The target is L-lysine 2,3-aminomutase from Gammaproteobacteria.

Target sequence, possibly a single domain: MLVTHINHANEIDAVFANKMAQLKKAGVVLLNQSVMLKGVNDNAQTLKRLSDKLFEYGILPYYLHLFDKVAGASHFYIEDEQAGEIYRELQRITSGYLVPKLAREIAKEPNKILKG

Starting minibinder sequence: QEYRLVSFEAIIEGNRVRYRAIAKDEEGNELPLGLSPNRPFKTEKELEEAREDALAIINFQVRLSSQ

Backbone model:
Amino acid sequence: MLVTHINHANEIDAVFANKMAQLKKAGVVLLNQSVMLKGVNDNAQTLKRLSDKLFEYGILPYYLHLFDKVAGASHFYIEDEQAGEIYRELQRITSGYLVPKLAREIAKEPNKILKG
Amino acid sequence: QEYRLVSFEAIIEGNRVRYRAIAKDEEGNELPLGLSPNRPFKTEKELEEAREDALAIINFQVRLSSQ
């Protein structure tokens, strides 16, 4: 099993795609983790497009992480209520097996907290 | 597995920038990362902001994967 870290369909170039195709052919199970990022993928259509694009390469969505307020990047942060609204819309427009699990990792707690 | 960032390279096309990062564990296995968001810039300050943003996202993803 291999976990990829793609946040937007435009992050997938030919080099990445070819590598994933080789792993799929070798029988490796491919899953993806994303981060919900303001101004990048903070809408359901963009997140759906990502799931569809990943599936073209046999990659299933795993977690969708909420971004922590990290020094130097707080403008990517999305409040939990807005993230929940985006996630509910994603669930509405996307086949269930292509919807990732919504999660928040709290920096002082090693275990993930599932929100979905 | 403990990953660390081993390269962080700008890809500039016109007035837009994105970053390619490579992170590896102690055994040399790469963390499969995508490219950073593609950002417009007009000034050196905006270019540095794009760099800082890309690095913050990558460091967060590296931390998630190193647990």

All structures and binding effects here are computed predictions, not experimental measurements.

What does R18Q/E30N/P32D, in the binder's second and third strands, do to the starting design? Predicted affinity is lower. Originally, R18 hydrogen-bonds to the backbone of target N10, E30 forms a salt bridge with target K19, and P32 rests on target L2 and T4 while pairing with the H5 backbone. The mutant cannot be placed reliably, but losing a salt bridge and putting a carboxylate beside leucine are plausible costs. The start remains the baseline, the best design so far.

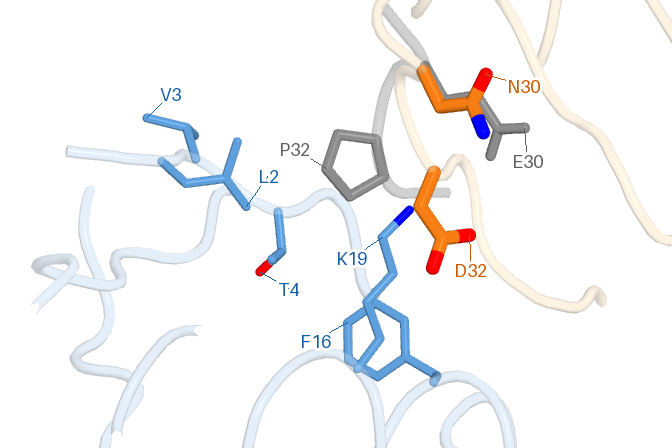
P32D and E30N overlaid on the earlier pose near target L2, T4 and K19, with old side chains gray, new ones orange and target residues blue. In every panel, a dashed line is a polar contact in that particular model; a bond that most other predictions lack is treated as absent in the text.

How does D53H/I57D/L64V fare in the binder's helix? It is predicted to weaken binding and is dropped. In the baseline, D53 hydrogen-bonds to target H75, I57 lies against target L37 and F76, and L64 meets target H65 and E105. The mutant's position is uncertain. Burying aspartate in the nonpolar site of I57 looks costly, though any of the replacements could contribute.

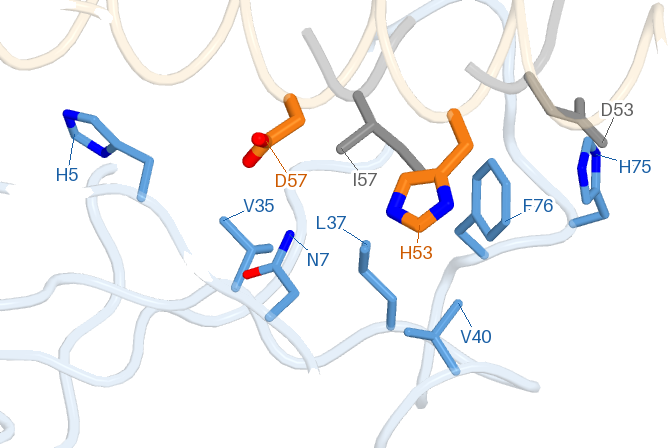
D53H and I57D near target L37, H75 and F76.

What about D53M/L64A, in the same helix? Predicted affinity again falls below the baseline, with no dependable bound arrangement. Methionine cannot reproduce aspartate's hydrogen bond to target H75, and alanine has little reach toward target H65 and E105. Since binder I57 is intact here, at least one of these two positions appears to matter in its own right.

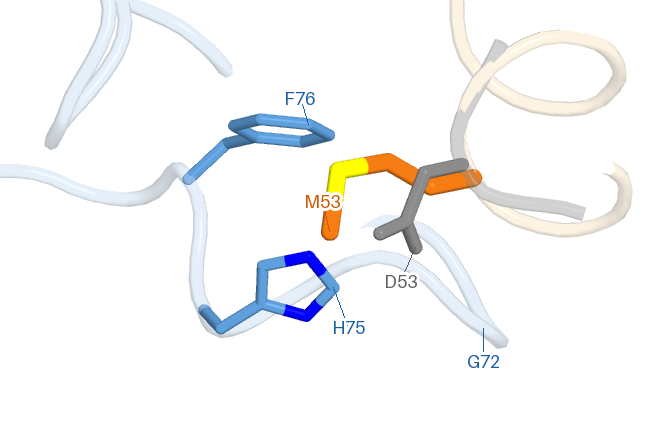
D53M overlaid on the earlier pose beside target G72, H75 and F76.

What follows from G34L/L35F in the third strand? Predicted affinity is higher, and this mutant becomes the baseline. Glycine offered a backbone hydrogen bond to target H5, whereas leucine lays a side chain against target I6 and F16. Binder position 35 goes from grazing the acidic target residues E11 and D13 to resting a ring on F76.

Binder R18, S36 and N38 also gain polar contacts with target D13, E11 and H8, respectively, while binder P32 and P37 lose contacts. Better burial of nonpolar surface is a likely benefit, though the two replacements are not separated.

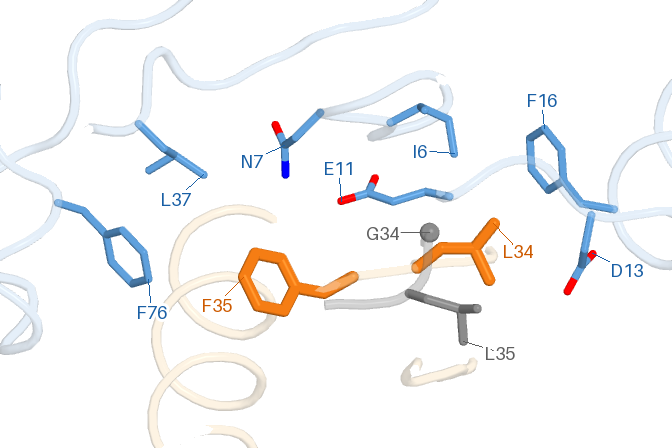
G34L and L35F among target I6, E11, F16 and F76.

How does Y19F/P32I, in the second and third strands, compare? It is predicted to strengthen binding greatly, and both replacements join the baseline. Binder P32 had been left without a stable contact. I32 nestles against target L2 and F16 and makes backbone hydrogen bonds with V3 and H5, while binder L34 gains one with H5 too.

Isoleucine suits a strand and supplies the backbone NH that proline lacks, which probably improves pairing between the chains. Position 19 has no lasting target contact before or after, but an indirect contribution remains possible.

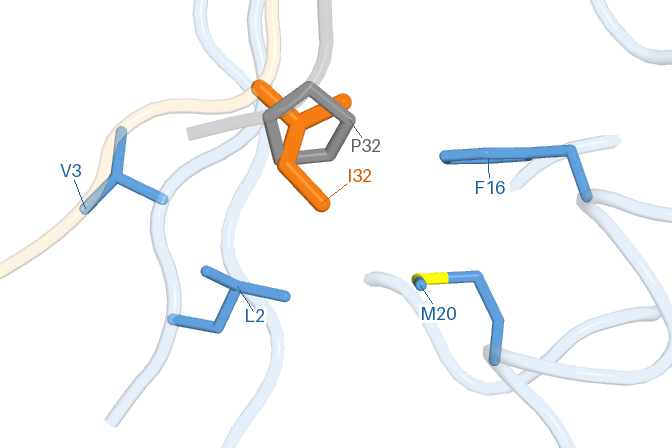
P32I beside target L2, V3, F16 and M20.

What happens with I32L/F60K, in the third strand and the helix? Predicted affinity is much lower, so the baseline stands. L32 keeps the backbone pairing and still touches target F16, trading L2 for T4. Binder F60 had spanned target V35, F67 and D68, but lysine reaches only F67. Binder N38 also leaves target H8 and N10. Losing the broad aromatic face may be the larger cost, although neither replacement is tested alone.

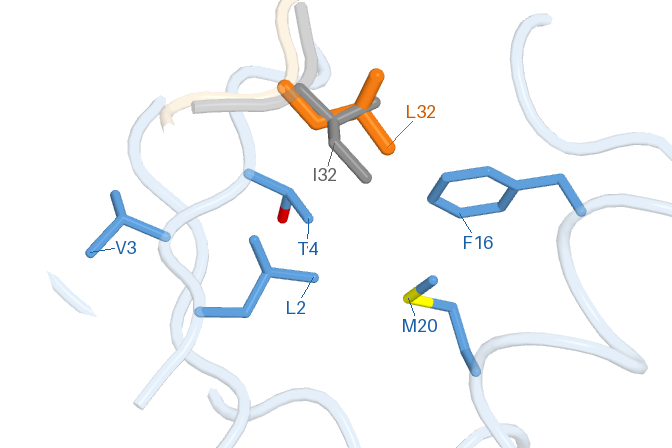
I32L beside target L2, T4 and F16.

Where does L34K/R39E, in the third strand and the following loop, lead? To much lower predicted affinity, and it is set aside. K34 retains leucine's contacts with target H5, I6, E11 and F16, and position 39 has no consistent partner in either form. Binder N38 shifts toward target G39 and V40. The contacts alone hardly explain so large a drop, but burying a charge against I6 and F16 could.

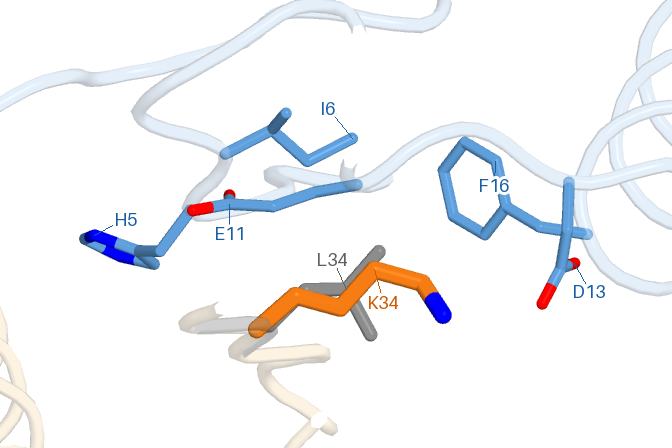
L34K among target I6, E11, D13 and F16.

And L34H/S36A, in the same strand and loop? This pair is predicted to weaken binding sharply and is not kept. H34 touches the same target residues as leucine. A36 preserves the backbone hydrogen bond to target E11 but loses serine's packing there, and binder N38 again leaves target H8 and N10. Together with the lysine mutant, this suggests that position 34 needs a nonpolar side chain, although both mutants carry a second replacement.

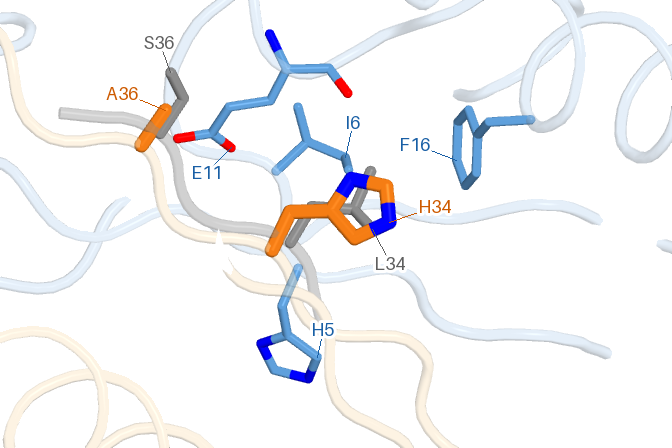
L34H and S36A near target I6, E11 and F16.

What is the effect of L31M/F35L/S65F, across the third strand and the helix? Predicted affinity is far below the baseline, and no trustworthy placement emerges. In the baseline, L31 covers target V3 and H5, F35 meets target F76, and S65 hydrogen-bonds to target H5. Phenylalanine at 65 cannot make that bond and may crowd the site, while leucine at 35 gives up a contact between aromatic rings.

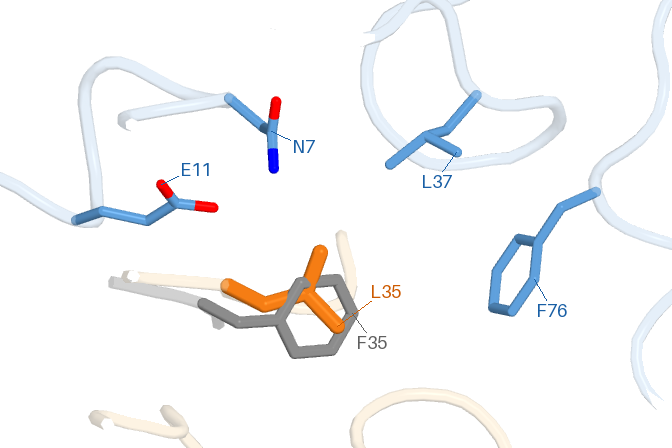
F35L near target N7, E11, L37 and F76.

How does the design respond to F35E/F60W, also in the third strand and the helix? Binding is predicted to weaken greatly, leaving the baseline in place. W60 extends phenylalanine's footprint to target H65, L66 and A71. However, E35 gives up target F76 and sits near the like charge of target E11, and the binder shifts, altering its strand pairing. Repulsion, the bulkier ring or both may be responsible, so a wider contact at one position is no guarantee of overall gain.

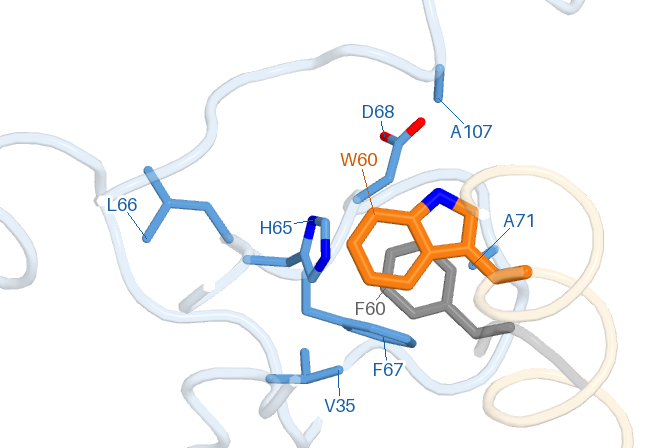
F60W among target V35, H65, L66, F67, D68 and A71.

What comes of L31H/L33Q in the third strand? Predicted affinity is lower, and the leucines stay. Both lie against target H5, with L31 also touching target V3. The new residues keep those contacts and add hydrogen bonds, H31 to H5 and Q33 to its backbone. Polar groups must shed water to enter an interface, and these new bonds may not repay that cost.

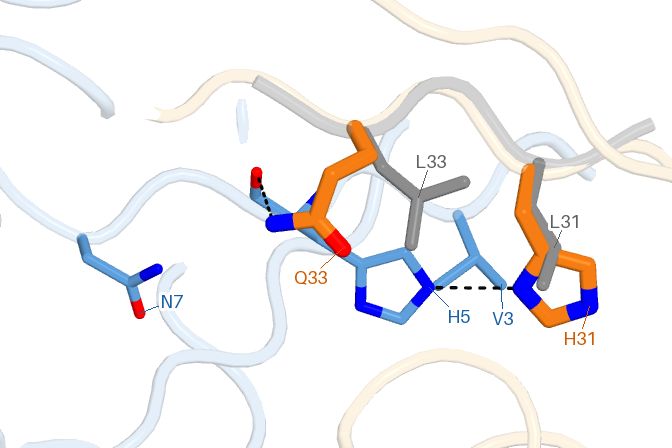
L31H and L33Q beside target V3, H5 and N7.

What does F35L/Q67N do, in the third strand and at the binder's C-terminus? It is predicted to weaken binding substantially and is discarded. L35 leaves target F76 for I6, E11 and the H5 backbone, while binder L34 loses its hold on I6 and E11. Q67 only brushed target E105, and N67 finds no regular partner. The rearrangement around position 35 therefore seems the likelier cause.

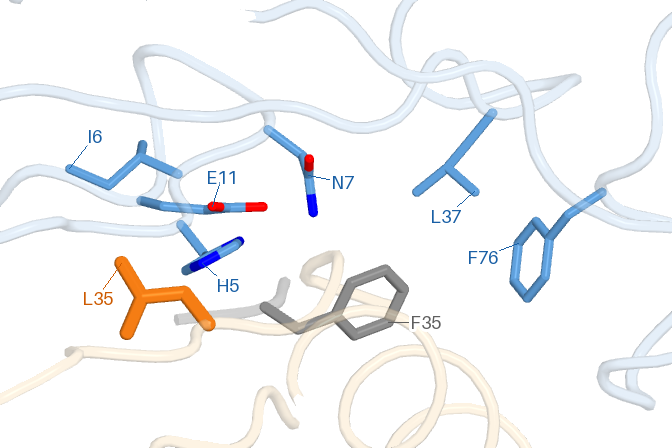
F35L among target H5, I6, E11 and F76.

And F35L/I57V, which pairs that strand replacement with one in the helix? Predicted affinity is again much lower than the baseline. The smaller V57 still reaches target L37, F67 and F76, but L35 now touches target N7 instead of F76, and binder N38 loses contacts with target H8 and N10. Every mutant that removes F35 fares poorly, which points to a role for its ring, though none changes it alone.

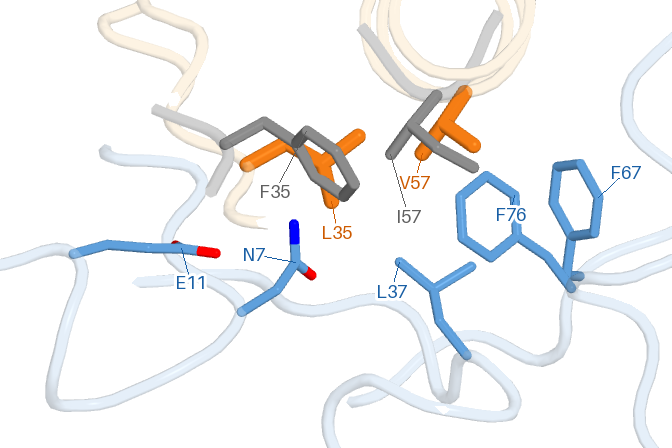
I57V and F35L near target N7, L37, F67 and F76.

How does N38D/F60Y, in the loop and the helix, turn out? Predicted affinity is essentially unchanged, and the baseline is retained. Y60 stays against target V35 and F67 and adds hydrogen bonds to the backbone of L66 and D68. D38 gives up asparagine's contacts with target H8 and N10 and merely skims G39. A gain in the helix may offset a loss in the loop, or both effects may be small.

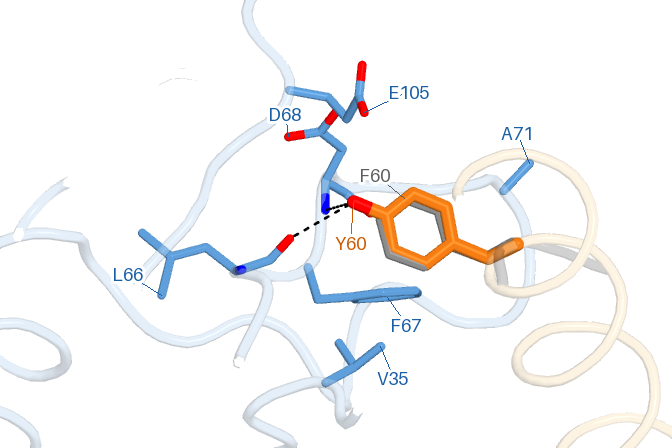
F60Y beside target V35, L66, F67 and D68.

What results from L31Y/S36N, in the third strand and the loop? The mutant is predicted to weaken binding severely and is not carried forward. In the baseline, L31 sits on target V3 and H5, and S36 fits against target E11. Both replacements are larger and might crowd these sites, but without a reliable model of the complex the cause stays open.

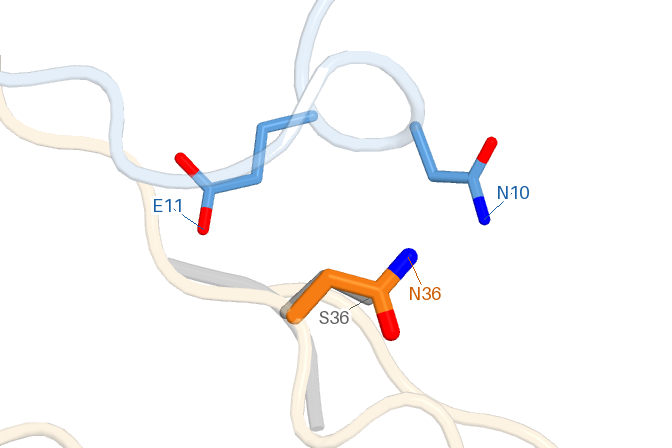
S36N beside target N10 and E11.

What about N29R/E49K/F60Y, in the third strand and the helix? Predicted affinity is higher, and all three replacements enter the baseline. Position 29 still makes no stable contact, and position 49 goes from having none to just grazing target H75. Y60 keeps phenylalanine's packing, adds target A71 and hydrogen-bonds to the backbone of L66 and D68, this time with binder N38 intact. The hydroxyl offers the most direct explanation, though the added positive charge may contribute.

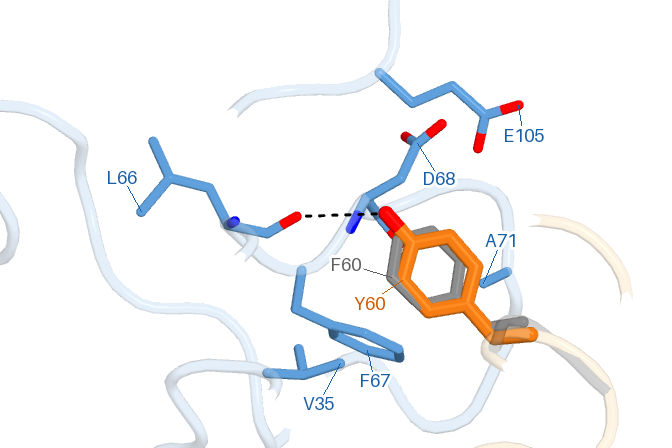
F60Y among target V35, L66, F67, D68 and A71.

This mutant is the best design overall. It carries Y19F/N29R/P32I/G34L/L35F/E49K/F60Y, its interface is modelled with confidence, and its predicted affinity is much higher than that of the start.

Final sequence: QEYRLVSFEAIIEGNRVRFRAIAKDEEGRELILLFSPNRPFKTEKELEKAREDALAIINYQVRLSSQ

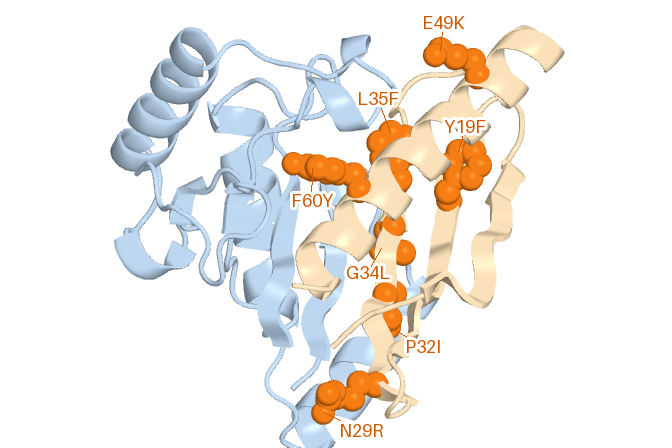
The whole final complex, with the target pale blue, the binder pale orange and side chains that differ from the start as orange spheres.

Against this target, the predictions favor a binder strand that pairs with the backbone of target H5 through positions 32 and 34 and carries nonpolar side chains. That means leucines at 31 and 33 over target V3 and H5, isoleucine at 32 against F16, leucine at 34 against I6 and F16, and phenylalanine at 35 against F76. Polar contacts border this core: binder R18 with target D13, a small S36 with E11, and N38 with H8 and N10.

In the helix, they favor a nonpolar I57 against target L37, F67 and F76, and a ring at 60 against V35 and F67, preferably a tyrosine that can bond to the target backbone. They also favor keeping binder D53, L64 and S65, which meet target H75, H65 and H5, respectively. Since every mutant combines replacements, these preferences are inferred. What the predictions disfavor is charged or polar side chains along the nonpolar strand, a charge at 57 or 60, and loss of the ring at 35.